Side-chain swaps in a minibinder against small nuclear ribonucleoprotein E

The binder covered a mixed surface on small nuclear ribonucleoprotein E: a largely hydrophobic helix near the N-terminus, the neighbouring β-strands, and loops bearing aromatic and acidic side chains.

Target sequence: MLQSVLLLCFSLSAVLQNLIFRYLQNRSRIQVWLYEQVNMRIEGCIIGFDEYMNLVLDDAEEIHSKTKSRKQLGRIMLKGDNITLLQSVSN

Starting binder, 77 residues: DDEKEKFKFMLYNLARRILRFARENGEKLSEEELKEFAEREFKKARRVARRFAKELGIDASYILEVLDELEEIIKAN

Backbone model:
């Protein structure tokens, strides 16, 4: 079991690092969907990340799902453990 | 962005949580206990995937099939 889980984790880490790097290079604004947190999302521009997929987001906003209100957060660090998915915000 | 790439973070963190559980419990952990923990984690992941697919307006069947296949591979040793 553990060897299979290690291989999965390693292969996904490489794919995610490439994805995050592309967002950083393109200066893409992203929306972050959180693990087990359904009533809000985080939006911001990736300006840094580490090997654990912790992200530094600039011009970050907290977006409440129901009211659609936005709270300015400035520059934050978001723990990779709390991320379910990333979605590029098209403009 | 590819629909398939949207859930890769969820899969990555699922794998990490299983590894963390094994590391934190050390040599005392039986294969059955690890398998039971993994089963609970995959059940939660399916629930999360269905909810977010609905919110995104996409079909959950692909990610649910991926989760089923991964759980089968992992549990088969």
């Amino acid at each position: 079991m553990l060897q299979s889980v290690l291989l999965l984790c390693f292969s996904l880490s490489a794919v995610l690092q490439n994805l995050i790097f592309r967002y950083l290079q393109n200066r893409s604004r992203i929306q972050v969907w959180l693990y087990e947190q359904v009533n809000m999302r985080i939006e911001g521009c990736i300006i840094g990340f580490d090997e654990y997929m912790n992200l530094v987001l600039d011009d970050a906003e907290e977006i409440h799902s129901k009211t659609k209100s936005r709270k300015q957060l400035g520059r934050i660090m978001l723990k990779g453990d709390n991320i379910t998915l990333l979605q590029s915000v098209s403009n | 962005d590819d629909e398939k790439e949207k859930f890769k973070f969820m899969l990555y963190n699922l794998a990490r949580r299983i590894l963390r559980f094994a590391r934190e419990n050390g040599e005392k952990l039986s294969e059955e206990e690890l398998k039971e923990f993994a089963e609970r984690e995959f059940k939660k992941a399916r629930r999360v995937a269905r909810r977010f697919a609905k919110e995104l307006g996409i079909d959950a069947s692909y990610i649910l099939e991926v989760l089923d296949e991964l759980e089968e591979i992992i549990k088969a040793n």

The binder's first helix lay along the target helix and reached target residues 80–86. Its second helix met the strands around target W33, and its third approached the target's N-terminus. Nothing was measured in a laboratory; every structure was computed, and every effect was judged from those predictions. Each mutant carried one swap and was compared with the best design so far, initially the starting binder.

1. The first swap was A38→M, in the binder's second helix, where alanine had grazed target M1. The predicted outcome was a large loss of binding. Methionine brushed target V5 instead, the binder shifted, and binder E5 lost its salt bridge to target R22. The longer side chain probably could not fit without disturbing the helices.

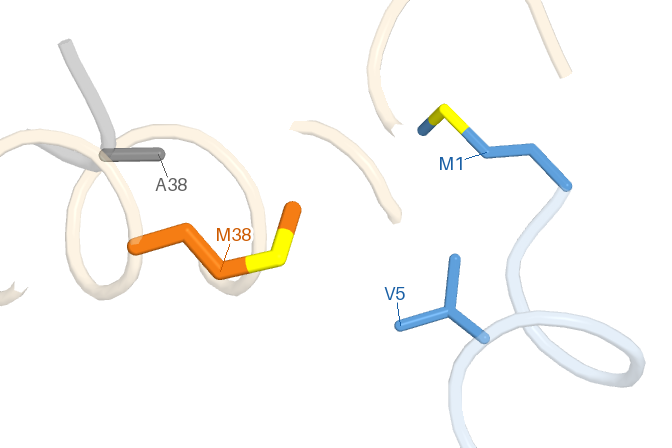
Binder A38→M near target M1 and V5, with the old side chain in gray, the new one in orange and target residues in blue. In every panel, a dashed line is a polar contact in that particular model; the text goes by what most predictions agree on, which may be fewer bonds.

2. M10→Q changed a first-helix residue that lay against target T84 and shared a backbone hydrogen bond with it. With this swap, the binder was expected to bind far worse. The model could not place the complex reliably, so no new contacts could be read. Glutamine is about as long as methionine but polar, which suggested that hydrophobic character mattered here.

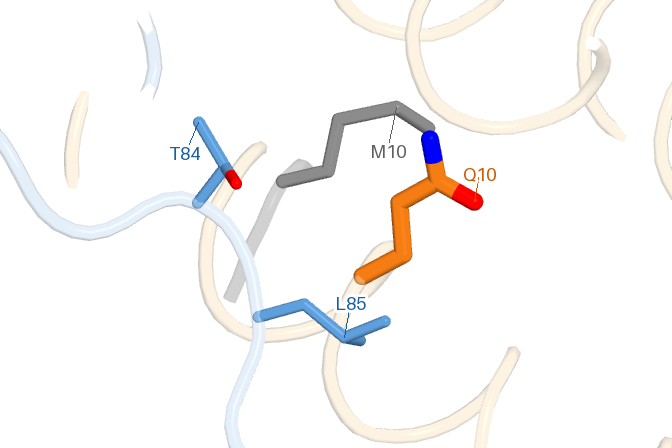
Binder M10→Q, with target T84 and L85.

3. Y12→N replaced a first-helix ring nestled among target C9, L12, S13, L16 and M53. Checked in silico, the mutant looked like a major downgrade. Asparagine still touched target L12 and L16 and hydrogen-bonded to S13, but no longer reached C9 or M53. One polar bond apparently could not repay the loss of a broad ring in a mostly hydrophobic site.

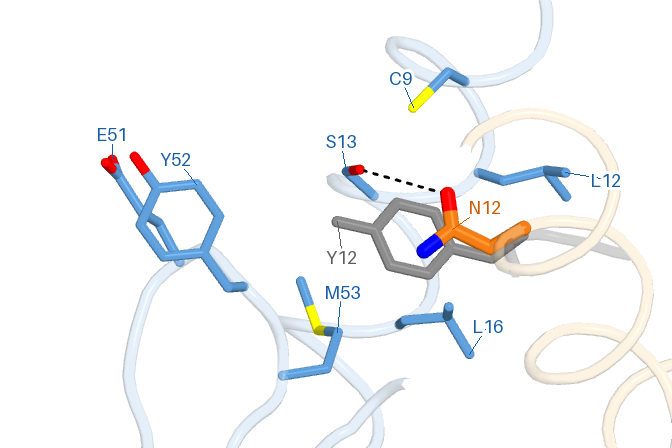
Binder Y12→N among target C9, L12, S13, L16 and M53.

4. N13→K altered a first-helix residue that rested against target D81 and hydrogen-bonded to the backbone of target G80 and I83. Predicted binding after the swap was sharply reduced. Lysine formed a salt bridge with target D81 and bonded to the backbone of G80 and D81, but the bond to I83 was gone. The short amide probably fitted this loop in a way that a long, flexible side chain could not, even with a complementary charge.

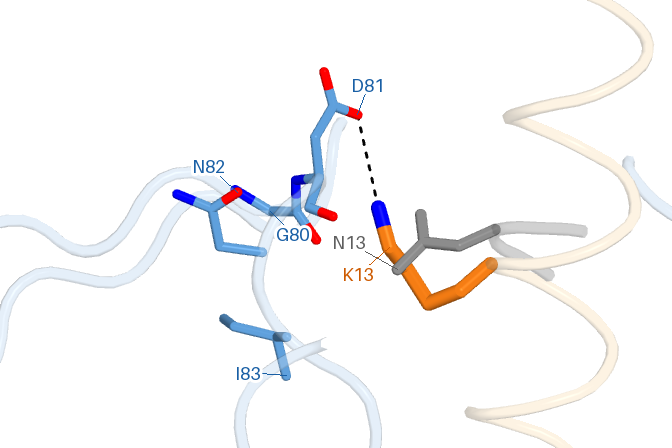
Binder N13→K beside target G80, D81 and I83.

5. Y12→K returned to the tyrosine lying between the target helix and target M53. The computed outcome was a large loss of binding. No dependable binding arrangement emerged, leaving no contacts to inspect. Together with the asparagine mutant, this suggested that the site favored a large ring over a small polar or long charged side chain.

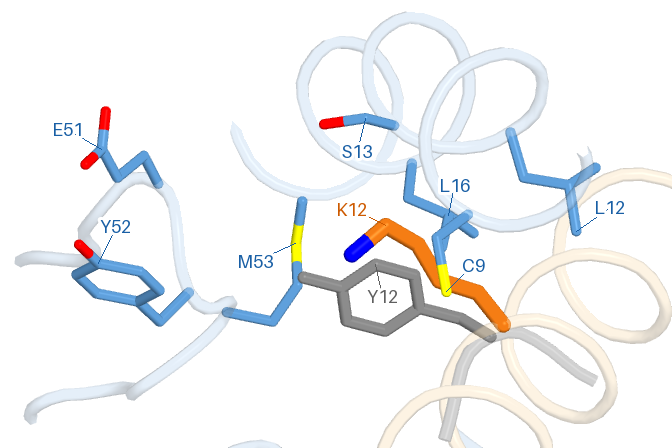
Binder Y12→K, with target C9, L12, S13, L16 and M53.

6. A15→V enlarged a first-helix residue that sat against target L8 and C9. With this swap, the binder was predicted to bind better, and the mutant became the best design so far. Valine itself made only light contact with target V5 and C9. Elsewhere, binder M10 and K44 came against target Y35 and K44 formed a salt bridge with target E36, while the bridge from binder E5 to target R22 was among the contacts lost. The extra bulk may have helped by reseating the binder toward the Y35 loop.

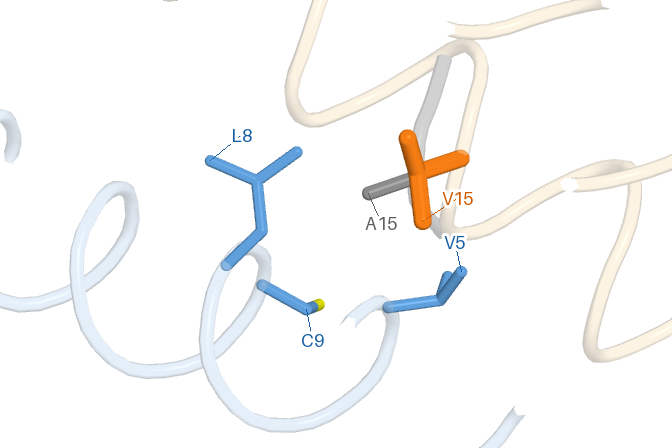
Binder A15→V facing target V5, L8 and C9.

7. L19→Q, made with V15 in place, changed a first-helix leucine that leaned on target V5. In silico, it looked like a downgrade. Glutamine kept that contact, but binder Y12 lost touch with target C9, and binder I73 and N77 with target M1. A polar amide was probably a poor partner for this hydrophobic stretch of the target helix.

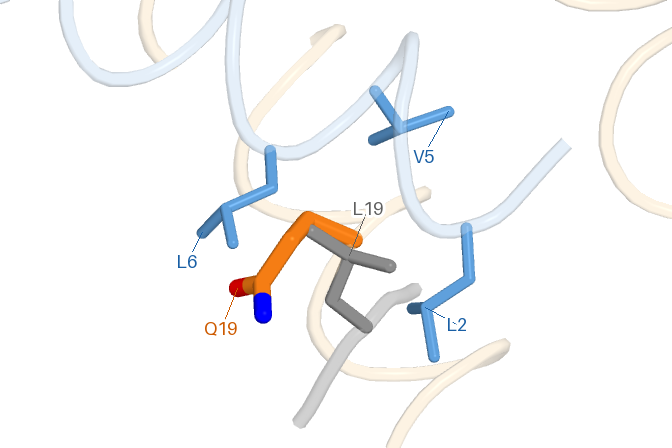
Binder L19→Q near target L2, V5 and L6.

8. R16→W replaced a first-helix arginine that formed a salt bridge with target D81. Modelled binding after the swap was greatly reduced. Tryptophan settled against target C9, and the bridge disappeared. The new hydrophobic contact seemed a poor substitute for the charge pair, although the ring's bulk could also have contributed.

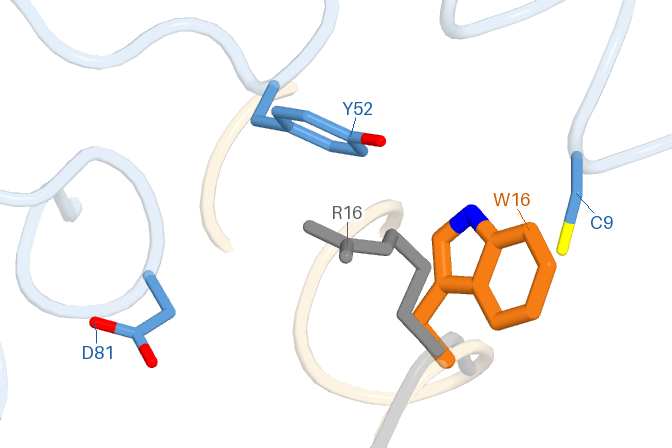
Binder R16→W, with target C9, Y52 and D81.

9. R16→A put a small side chain in place of the same partner of target D81. The predicted outcome was a large loss of binding. Alanine only grazed target C9, and hydrogen bonds from binder A45 to target Y35 and from binder R51 to target N39 also vanished. Since both a large and a small neutral residue fared badly, the missing salt bridge was the likeliest common cause.

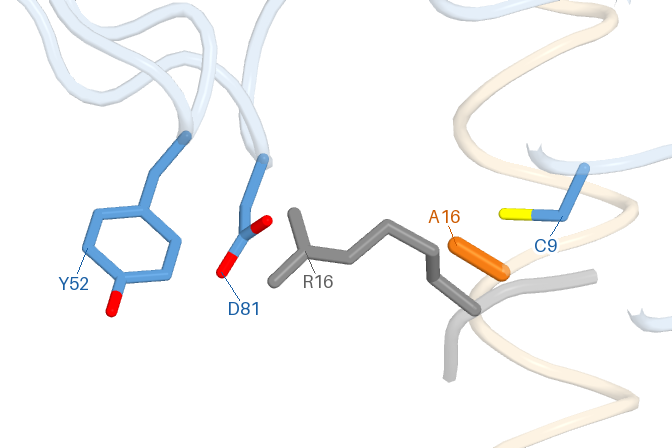
Binder R16→A, with target C9, Y52 and D81.

10. N77→S shortened the binder's last residue, which touched target M1 and L2 and hydrogen-bonded to the L2 backbone. With this swap, the binder was expected to bind better. Serine kept only the contact with target M1, so the contacts did not explain the gain. This mutant, carrying V15 and S77, became the best design so far and the parent of the next mutant.

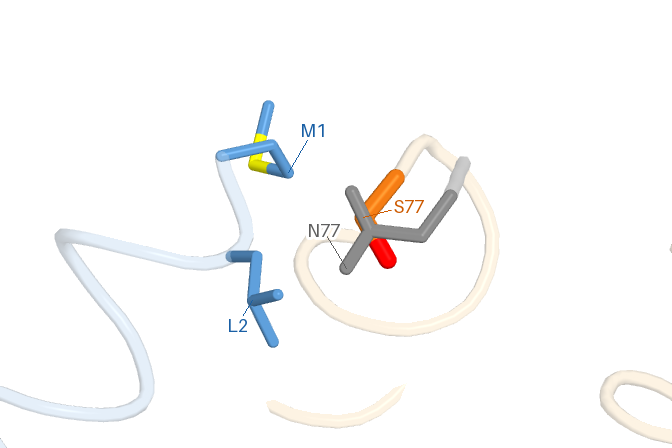
Binder N77→S beside target M1 and L2.

11. D2→K reversed a charge in the binder's N-terminal loop, where aspartate had no lasting contact with the target. Checked in silico, it looked like a wash. Lysine found no regular partner either, probably because the position lay outside the interface, and D2 was retained.

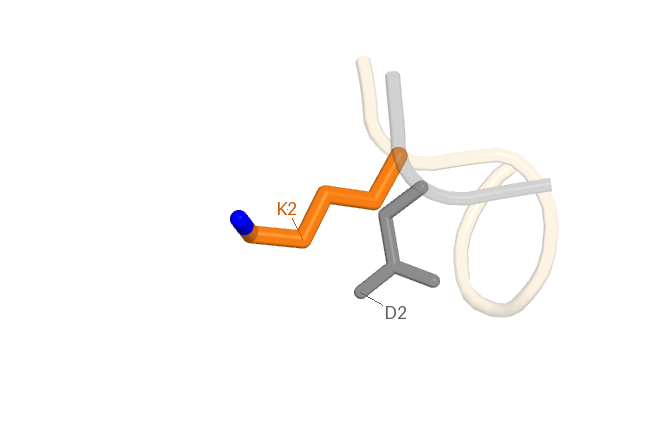
Binder D2→K, with no target residue close enough to be drawn.

12. M10→Q was tried again, now in the design with V15 and S77, where methionine touched target Y35 as well as T84. Predicted binding after the swap was reduced. Glutamine preserved the contact and backbone hydrogen bond with target T84 but lost Y35. Because this swap was unfavorable even before methionine reached Y35, the likely explanation was a general preference for a nonpolar side chain here.

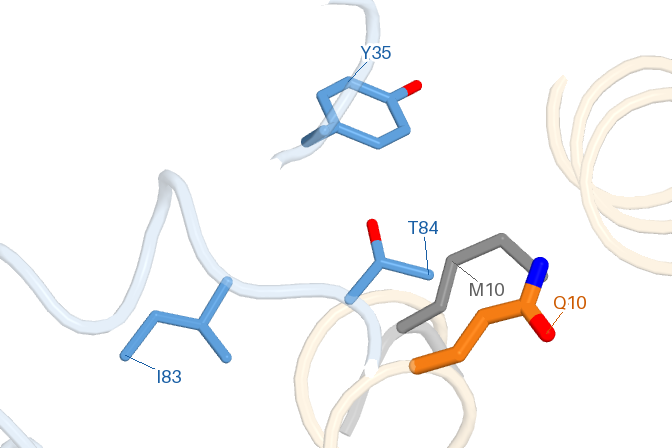
Binder M10→Q near target Y35, I83 and T84.

13. V48→E placed an acid in the second helix, where valine had rested on target Y35. The computed outcome was a loss of binding. Glutamate only skimmed target Y35 and E36, and binder M10 also lost contact with Y35. The swap probably removed a hydrophobic support for the ring while bringing like charges together.

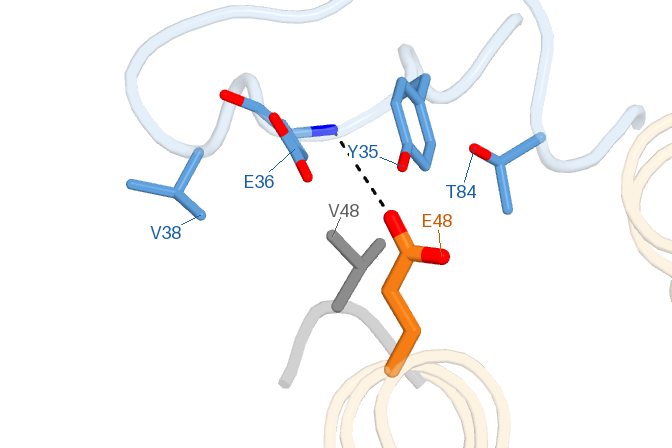
Binder V48→E near target Y35, E36 and V38.

14. E41→Q removed the charge from a second-helix residue that made only glancing contact with target Y35. With this swap, the binder was predicted to bind far worse. Glutamine touched Y35 just as lightly, but binder R17 gave up its hydrogen bond to that tyrosine and bonded to the backbone of target D81. The glutamate may have helped position R17, although its own target contact did not explain so large an effect.

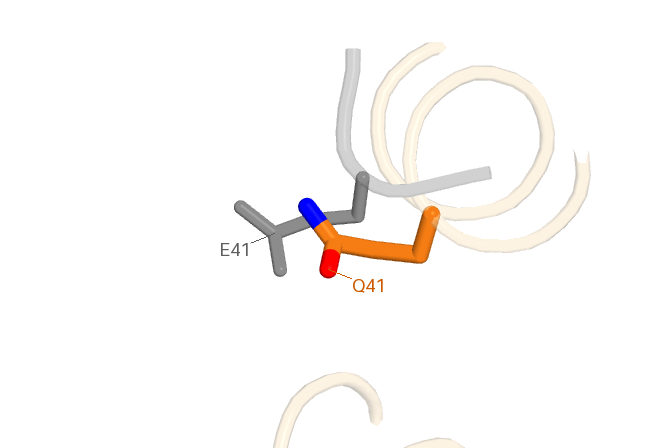
Binder E41→Q, with no target residue near enough to appear.

15. L11→I rearranged the branching of a first-helix side chain that brushed target L12. In silico, the mutant looked about equal to its parent. Isoleucine sat more fully against target L12, while binder L19 lost contact with target L6. This peripheral position seemed to accept either hydrophobic shape, and leucine stayed.

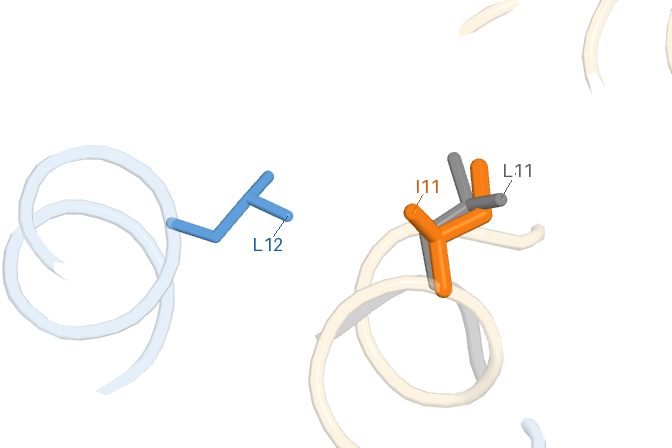
Binder L11→I beside target L12.

16. K6→A trimmed a first-helix lysine that lightly touched target T84, L85 and Q87. Modelled binding after the swap was reduced. Alanine grazed target T84, L85 and L86, while binder F7, K8 and F9 lost contact with target T84, L12 and I20, respectively. The lysine may have helped seat this end of the helix, though its slight contacts left the reason uncertain.

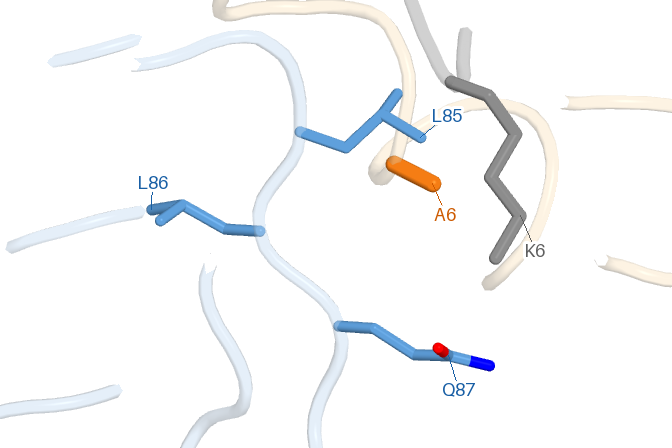
Binder K6→A alongside target L85, L86 and Q87.

17. R20→E reversed the charge of a first-helix residue that had formed a salt bridge with target D81 in the starting binder and now only grazed it. The predicted outcome was a large loss of binding. Glutamate made no persistent target contact, and binder A45, R51 and F52 lost contacts with target Y35, N39 and V38, respectively. Repulsion from target D81 was a plausible cause, since charges act beyond the range of direct contact.

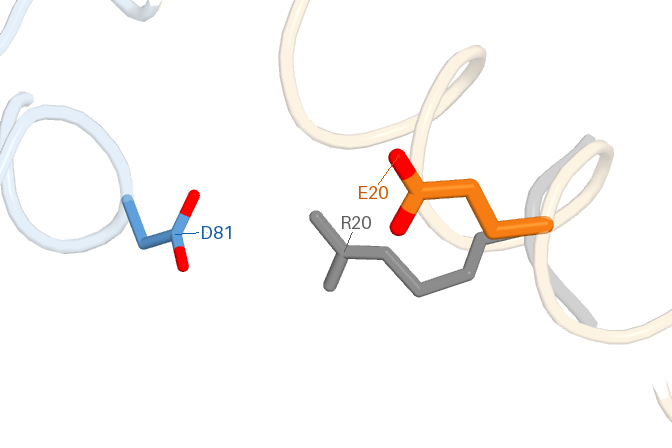
Binder R20→E near target D81.

18. F9→W enlarged a first-helix ring lodged among target L16, I20, M53, I83 and L86. With this swap, the binder was expected to bind about equally well. Tryptophan kept those contacts, reached target L55 and hydrogen-bonded to the backbone of target G80. The pocket apparently accepted either ring, with no net benefit from the added contacts, and F9 was kept.

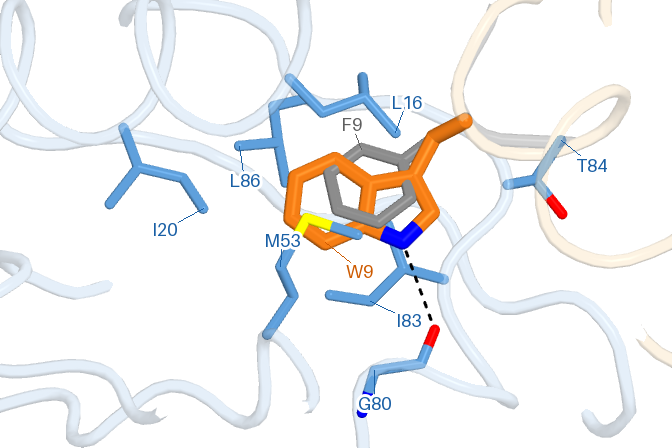
Binder F9→W among target L16, I20, M53, G80, I83 and L86.

19. E55→Y replaced a second-helix glutamate that lay against target W33 and formed a salt bridge with target R41. Checked in silico, it looked like a downgrade. Tyrosine touched target W33 and V38 and hydrogen-bonded to target S65, but the bridge was lost. As with R16→W, new aromatic contacts apparently did not make up for a charge pair.

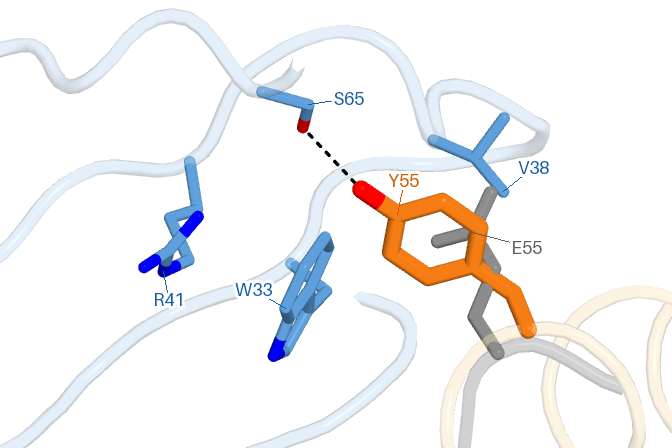
Binder E55→Y, with target W33, V38, R41 and S65.

The best design overall was mutant 10, carrying A15→V and N77→S. It was predicted to bind far better than the starting binder, and its interface was modelled with confidence.

Final binder: DDEKEKFKFMLYNLVRRILRFARENGEKLSEEELKEFAEREFKKARRVARRFAKELGIDASYILEVLDELEEIIKAS

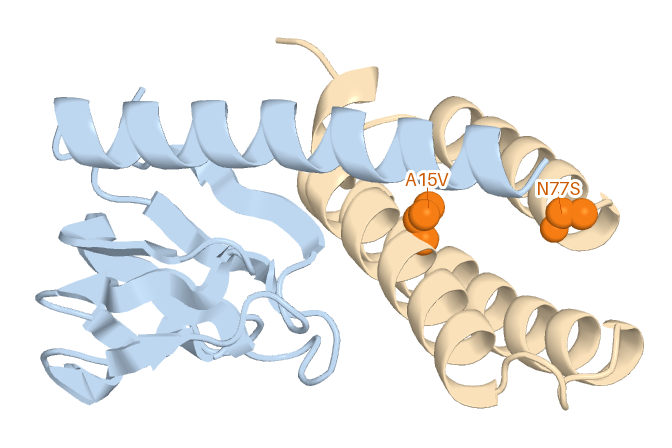
The whole final complex, with the target in pale blue, the binder in pale orange and the side chains that differ from the start as orange spheres.

The predictions favored a hydrophobic face on the binder's first helix. It needed a large ring at Y12, spanning the target helix and target M53, while either phenylalanine or tryptophan served at position 9. Nonpolar M10 suited target T84 and Y35, and L19 suited target V5. Valine was preferred to alanine at binder position 15, as was serine to asparagine at position 77.

Around target D81, the predictions favored the short amide of binder N13 for backbone hydrogen bonds, R16 for a salt bridge and R20 nearby. On the second helix, they favored hydrophobic V48 against target Y35, acidic E55 opposite target R41, and acidic E41, perhaps as a support for binder R17. Binder F52 and L56 also covered target W33 but were never varied.

The changes to avoid, by these predictions, were polar side chains at the hydrophobic contacts, acids near target D81 or E36, and the trade of a salt bridge for an aromatic ring. Enlarging binder A38 to methionine and trimming K6 to alanine were also disfavored, so even residues with little direct target contact could not be assumed free to change.